Q: How does a minibinder hold on to a surface where greasy and charged side chains lie side by side? That is the problem at this site on a DUF1488 family protein from Gammaproteobacteria, built largely from strands.

The target is: MSFHMTQTPLYLFANVRHPCEGRPNVTAIVLFGLTVEGEDSPVYMEIRFIDYLARQIDGDHLMFSLDHALMSARNDYGILETDWRAMSTEEIDRIDW

The starting binder is: SEYEKLLPRTVEKAEYLIFEIKPENEEELREVMARHSGDVDEREFEFFARVLEAVQEYGLDEEELRRAVERLLEEFR

This is the structural model for those sequences.
């Protein structure tokens, strides 16, 4: 409806619903990027965690659309759109790798 | 800009894949990326393949690599 018309950082977290066959130790996904109104095509970073609290990272992917990032997470890990939650400021600060 | 929050991690990945591993061609780059990430995202592969090509064609150093990555990220949507 009414939108905030500036670039806004997006920081989302989700627990994996089922393991991806090629990455059996991944338990959580962070999706980090920018949301913009119809101008910049944001770049998103998908970060895969073996242990989120311990900050043990499996790897990452650079994604070039939000739709692709969400579809990839659904296909690989069964993550539904409703599984994503916003990260707290403290969580975001920990991701600054 | 907010875009600059994504740049350091992308540059670090490019430095690792290209300067540390030093794949000789796109086929080796794909193999390195598959080993590093468990699979290969085709758009991400296309991006790093362009970076590799630029480094090999022009002999880029680290500062030039950063600028090439920045330019390529701005080209994507």
């Amino acid at each position: 409806m009414s939108f905030h018309m500036t670039q806004t950082p997006l920081y989302l977290f989700a627990n994996v619903r089922h393991p991806c066959e090629g990455r059996p130790n991944v338990t959580a996904i962070v999706l980090f990027g920018l949301t913009v109104e119809g101008e910049d095509s944001p770049v998103y970073m998908e970060i895969r965690f073996i242990d989120y609290l311990a900050r043990q990272i499996d790897g990452d992917h650079l994604m070039f659309s939000l739709d692709h990032a969400l579809m990839s997470a659904r296909n690989d890990y069964g993550i539904l759109e409703t599984d994503w939650r916003a990260m707290s400021t403290e969580e975001i600060d920990r991701i600054d790798w | 800009s907010e875009y600059e929050k994504l740049l350091p991690r992308t540059v670090e990945k490019a430095e690792y894949l290209i300067f540390e591993i030093k794949p000789e061609n796109e086929e080796e780059l794909r193999e390195v990326m598959a080993r590093h990430s468990g699979d290969v995202d085709e758009r991400e592969f296309e991006f790093f393949a362009r970076v590799l090509e630029a480094v090999q064609e022009y002999g880029l150093d680290e500062e030039e690599l950063r600028r090439a990555v920045e330019r390529l990220l701005e080209e994507f949507r």

A: It has to cover the hydrophobic groups while finding partners for any polar ones it shields from water. All structures and outcomes here come from computation, and none from measurement. Target residues are always identified as such; the others are the binder's. Each variant is compared with the parent sequence, meaning the best design up to that point.

Q: P8, in helix 1, has no lasting contact with the target. Does P8S leave binding intact?

A: Yes, and it is predicted to improve it, so S8 is carried forward. Serine makes no lasting contact either, but E2 gains a hydrogen bond to target Y11, D39 a salt bridge to target R48, and F48 contact with target L62. Removing proline may let the helix settle better.

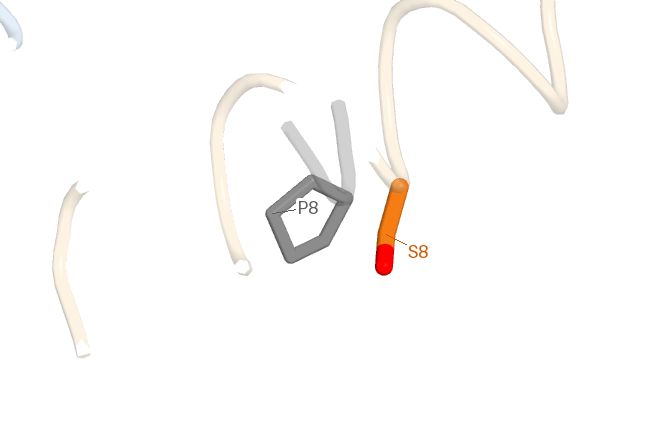
P8S, with the old side chain gray and the new one orange; target residues, blue in close-ups, are too distant to appear here. Here and below, any dashes link polar atoms that lie close in one sampled model; only those that persist from model to model count as bonds in the text.

Q: L73, in helix 4, only grazes target F64. Is binding impaired by L73Y?

A: No, predicted binding is preserved, and the parent sequence stays. Tyrosine rests against target V43. Helix 1 gains some packing while D39 and D41 lose polar contacts, so the effects may cancel.

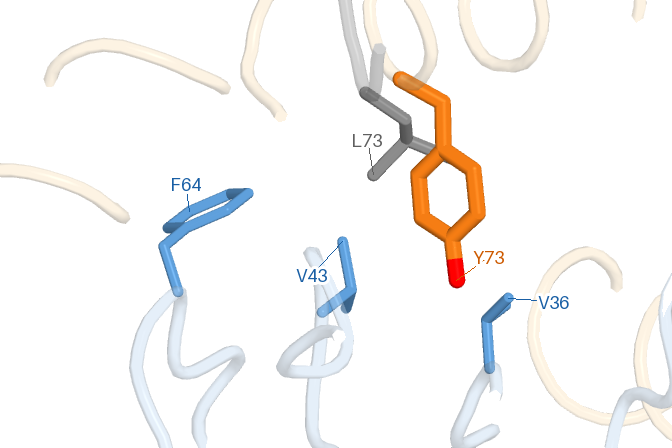
L73Y beside target V36, V43 and F64.

Q: E44, in helix 3, lies against target H61 and L62, hydrogen bonding to the former and to the backbone of the latter, close to the like charge of target D60. Does E44L tend to improve or spoil binding?

A: It is predicted to spoil it badly, and no reliable pose emerges. Leucine removes the charge repulsion but cannot make those hydrogen bonds, which probably matter more.

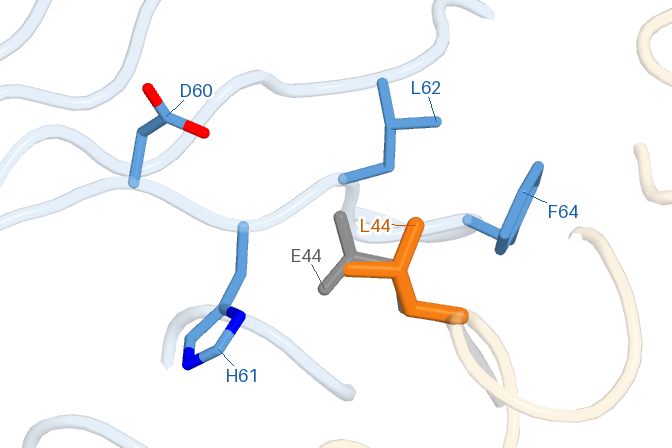
E44L overlaid on the parent pose, with target D60, H61, L62 and F64.

Q: In helix 3, R43 grazes target F64 and F48 contacts target L62, while terminal R77 forms a salt bridge with target E39. Would R43Y/F48M/R77V bind weaker than the parent sequence, or stronger?

A: Weaker, the prediction says. Y43 meets target F64 and H68, but M48 has no stable contact and V77 merely brushes target S41. The lost salt bridge may contribute, though no single change can be blamed.

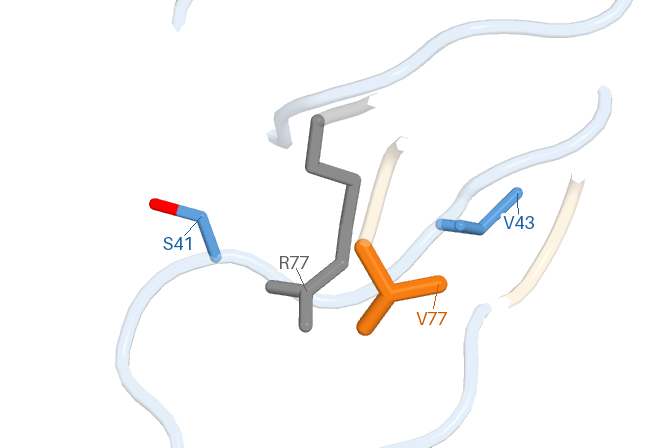
R77V near target S41 and V43, with the parent overlaid on the new pose.

Q: Loop residue D41 hydrogen bonds to target H68, and E44 to target H61 and L62. Does D41Y/E44F leave binding intact?

A: No, it severely impairs predicted binding, leaving the pose uncertain. Two bulky rings are probably poor substitutes for carboxylates that accept hydrogen bonds.

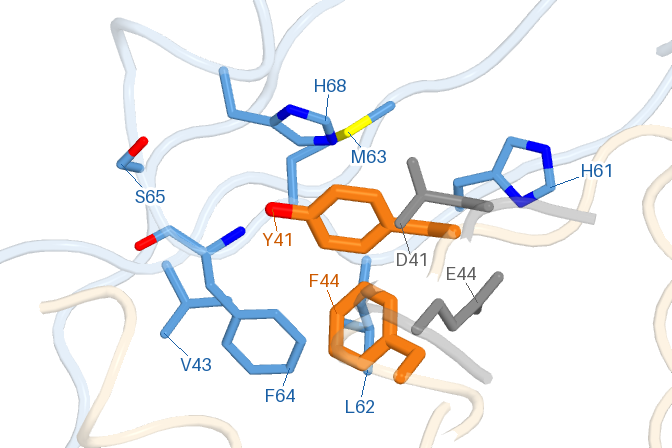
D41Y/E44F overlaid on the parent pose, near target H61, L62, F64 and H68.

Q: Y3 has no stable contact, its helix 1 neighbor K5 lies against target W97, and F48 meets target L62. Is binding impaired by Y3H/K5F/F48Y?

A: Yes, it is predicted to be impaired. Without a trustworthy pose, the contacts cannot say which change is responsible.

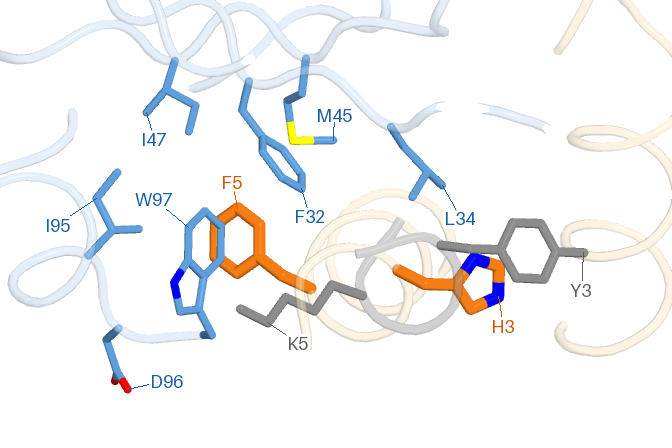
Y3H and K5F, with target residues including F32, L34 and W97.

Q: In helix 1, E2 hydrogen bonds to target Y11 and touches target L34, while R9 pairs with target D60 and lies along target M45 and W97. E44 holds target H61 and L62. Does E2D/R9E/E44P improve or spoil binding?

A: It is expected to spoil it greatly, and the binder cannot be placed reliably. E9 could repel target D60, and proline could both distort helix 3 and remove its hydrogen bonds to the target.

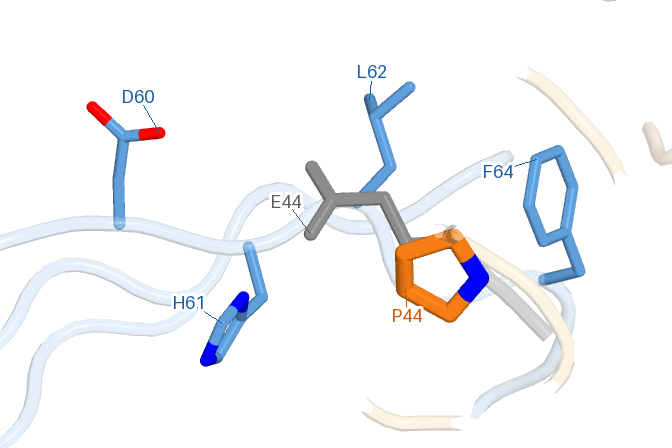
E44P overlaid on the parent pose, with target D60, H61, L62 and F64.

Q: D41 bonds to target H68, F47 in helix 3 covers target L62 and F64, and E70 in helix 4 has no regular partner on the target. Would D41G/F47M/E70L bind weaker or stronger?

A: Much weaker, by prediction, with no dependable pose. A looser loop, a missing hydrogen bond and the loss of aromatic packing are all plausible causes.

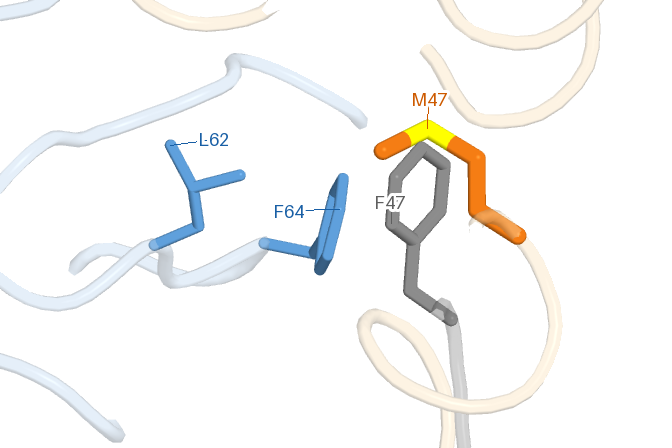
F47M beside target L62 and F64.

Q: Loop residue D39 forms salt bridges with target R23 and R48 and a hydrogen bond with target H61. E44 engages target H61 and L62, and R77 pairs with target E39. Does D39E/E44D/R77Y leave binding intact?

A: No, it impairs modelled binding, and the pose is in doubt. Both acids keep their charge, so their reach may matter, although losing R77 could also explain it.

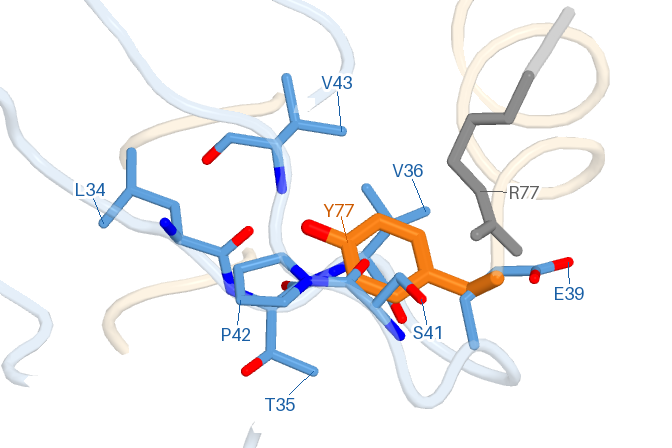
R77Y overlaid on the parent pose, near target E39, S41, P42 and V43.

Q: Is binding impaired by E44N alone, at the position that hydrogen bonds to target H61 and L62?

A: Yes, impaired in the prediction, with no convincing pose. Asparagine is polar but shorter and neutral, suggesting that polarity alone cannot replace glutamate.

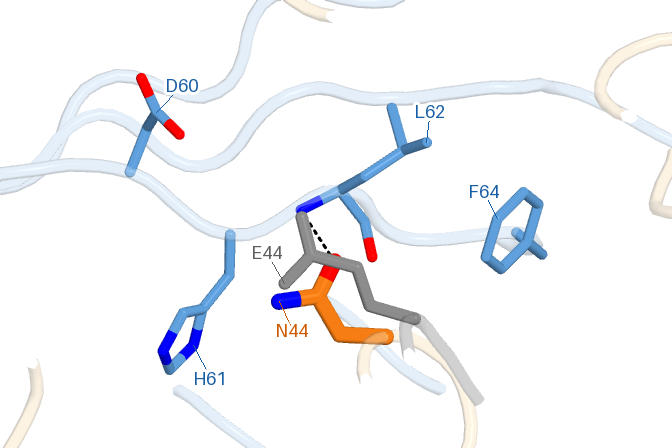
E44N with target D60, H61, L62 and F64.

Q: R9 contacts target M45, W97 and D60, F48 meets target L62, and F76 in helix 4 meets target F64. Does R9I/F48Y/F76Y tend to improve or spoil binding?

A: It seems to do neither in the model, so the parent sequence stays. I9 nestles against target F32, M45 and W97, Y76 still meets target F64, and Y48 loses its contact. Hydrophobic packing may offset the lost salt bridges to target D60 and, from D39, to target R48.

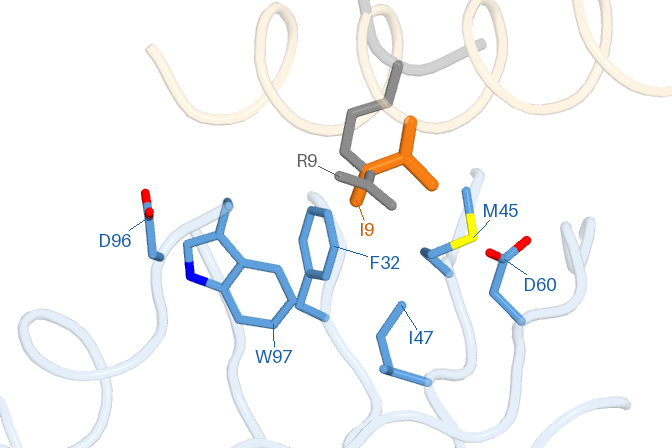
R9I among target F32, M45, I47, D60, D96 and W97.

Q: T10, in helix 1, just brushes target L62, and D41 hydrogen bonds to target H68. Would T10I/D41E bind weaker or stronger?

A: Much stronger, by prediction, and both changes join the parent sequence. I10 presses against target L62, while E41 keeps the hydrogen bond and adds packing with target H61 and M63. A greasier side chain and a longer acid seem to outweigh the loss of S37's and D39's links to target R48, though their separate shares are unknown.

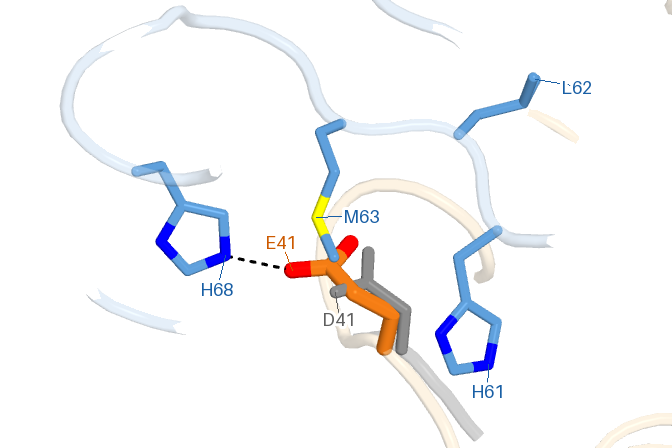
D41E with target H61, L62, M63 and H68.

Q: E12 in helix 1, N25 in a loop and E31 in helix 2 all lack persistent target contacts. Does E12R/N25T/E31V leave binding intact?

A: Yes, and it improves predicted binding, so all three are kept. R12 hydrogen bonds to the backbone of target W97, whereas T25 and V31 make no lasting contact. K5 also gains target Y11 and F32, and R9 packs against target M45. Helix 1 may be better anchored, but R12's role is not isolated.

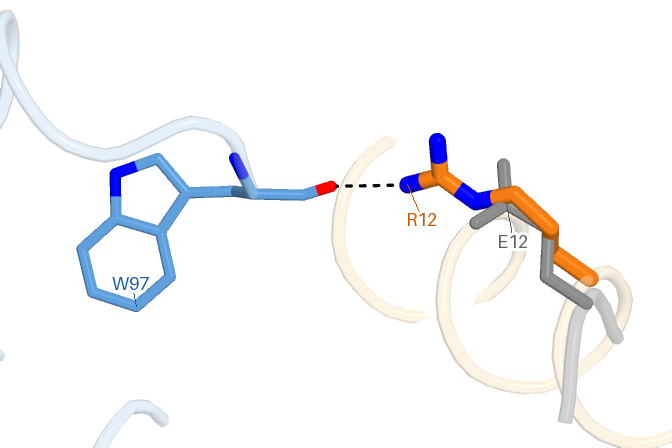
E12R beside target W97.

Q: Neither H36 in helix 2 nor L52 in helix 3 consistently touches the target. Is binding impaired by H36R/L52F?

A: No, it is predicted to be preserved, and the parent sequence is unchanged. Neither new side chain engages the target, and added contacts from E2 and S37 bring no evident benefit.

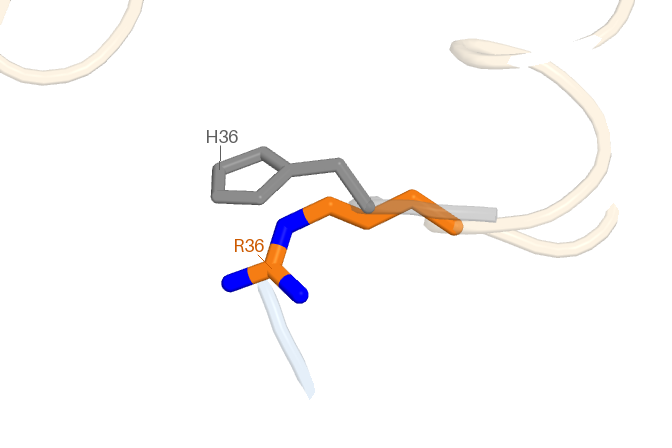
H36R, with no target residue near enough to draw.

Q: E44 bonds to target H61 and L62, and F47 covers target L62 and F64. Does E44L/F47N improve or spoil binding?

A: It spoils computed binding severely, giving no reliable pose. E44L is already very damaging alone in an earlier parent sequence, so the cost of F47N is unclear.

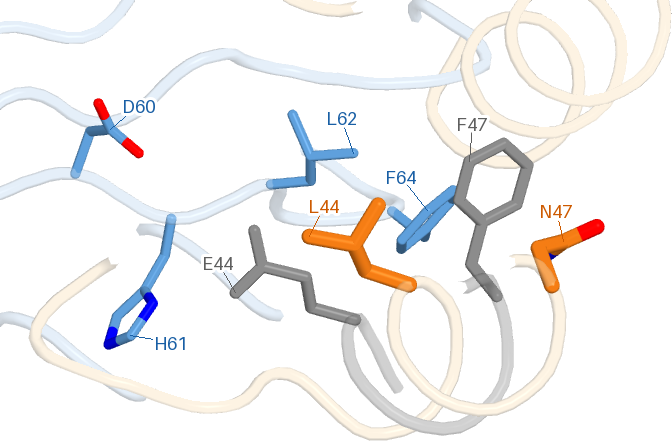
E44L/F47N overlaid on the parent pose, with target D60, H61, L62 and F64.

Q: R9 pairs with target D60 and touches target M45 and W97, while E44 holds target H61 and L62 near that same acid. Would R9Y/E44K bind weaker or stronger?

A: Far weaker is the prediction, and the pose shifts. Y9 hydrogen bonds to target D60, H61 and L62. K44 keeps a bond to the backbone of target L62 but loses target H61, and K5, R12 and K13 all lose hydrogen bonds. The new contacts apparently cannot repay that disruption.

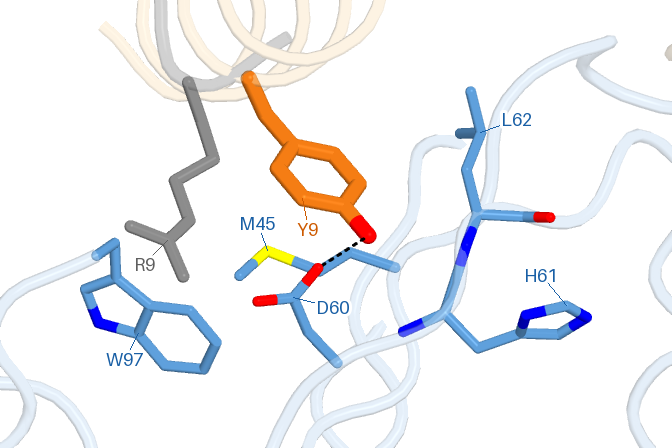
R9Y with target M45, D60, H61, L62 and W97.

Q: K5 hydrogen bonds to target Y11 and lies against target F32 and W97, and F47 sits on target L62 and F64. Does K5W/F47W leave binding intact?

A: No, it greatly impairs predicted binding. W5 retains only target W97, while W47 keeps both partners. The lost lysine contacts may be responsible, or the larger ring at 47 may fit poorly.

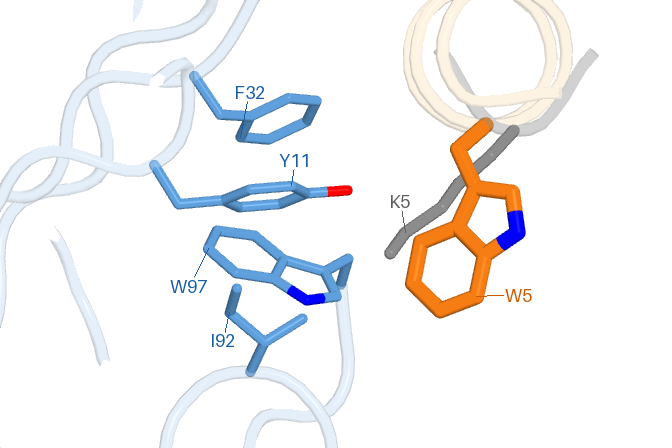
K5W with target Y11, F32, I92 and W97.

Q: E2 touches target P9 and bonds to target Y11, R43 lies on target F64, and E44 holds target H61 and L62. Is binding impaired by E2L/R43Y/E44Y?

A: Yes, heavily, according to the prediction, and the pose is unresolved. That fits the other replacements of E44, although the accompanying changes may add to it.

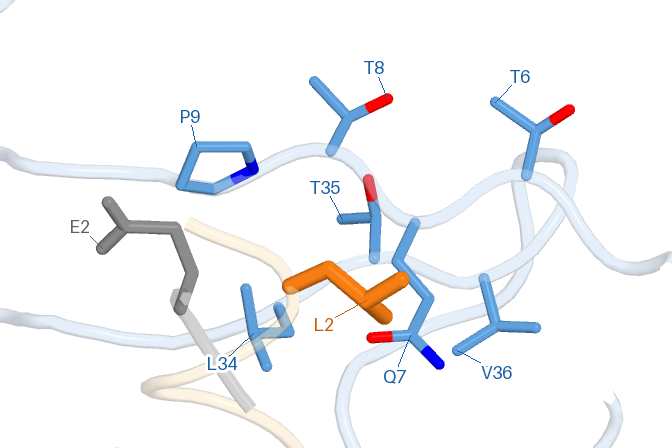
E2L overlaid on the parent pose, near target Q7, P9 and L34.

Q: In helix 2, A34 and H36 have no stable target contacts. S37 hydrogen bonds through its backbone to target R48 and also bonds to the backbone of target D60. Does A34L/H36R/S37Y tend to improve or spoil binding?

A: It is predicted to improve it, and all three are kept. Y37 retains the link to target R48 and trades the other for packing against target G59 and H61. R36 bonds to the backbone of target D58, D39 regains its salt bridge to target R48, and L34 has no lasting contact. Since H36R brings no gain alongside L52F, its new bond may depend on the neighboring changes.

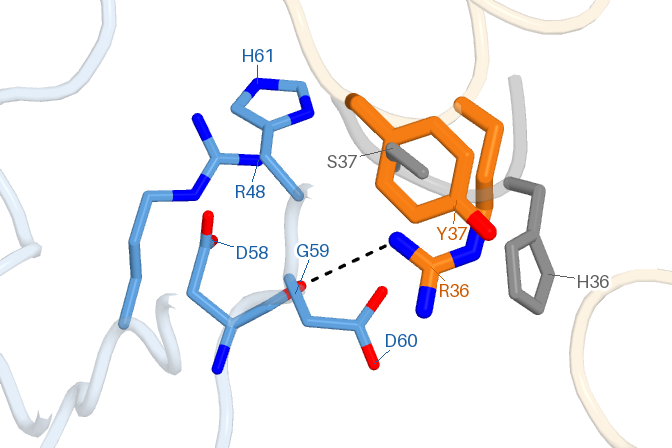
H36R and S37Y with target R48, D58, G59, D60 and H61.

Q: Which design is best overall?

A: The one carrying P8S/T10I/E12R/N25T/E31V/A34L/H36R/S37Y/D41E. It has a confidently modelled interface and is predicted to bind far better than the start.

Its sequence is: SEYEKLLSRIVRKAEYLIFEIKPETEEELRVVMLRRYGDVEEREFEFFARVLEAVQEYGLDEEELRRAVERLLEEFR

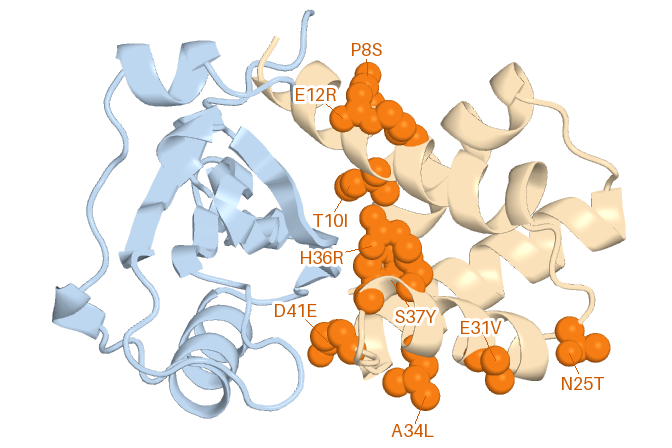
The final complex, with the target pale blue, the binder pale orange and side chains that differ from the start as orange spheres.

Q: What does this target want from a binder?

A: The predictions favor a polar center surrounded by hydrophobic packing. Glutamate at 44 bonds to target H61 and the backbone of target L62, glutamate at 41 reaches target H68, and aspartate at 39 pairs with target R23 and R48. Around them, I10, F47, F48 and F76 cover target L62 and F64, and Y37 lies over target G59 and H61.

They also favor a helix 1 without proline at 8, with L6 against target F32 and L34. Long basic side chains suit the edges: K5 at target Y11, R12 at target W97, K13 at target D60 and R36 at target D58. Many of these preferences rest on grouped changes or modelled contacts alone.

Above all, the predictions argue against replacing E44, since every variant that does so fares worse. More tentatively, they discourage aromatic rings at 5 and replacing the phenylalanine at 47.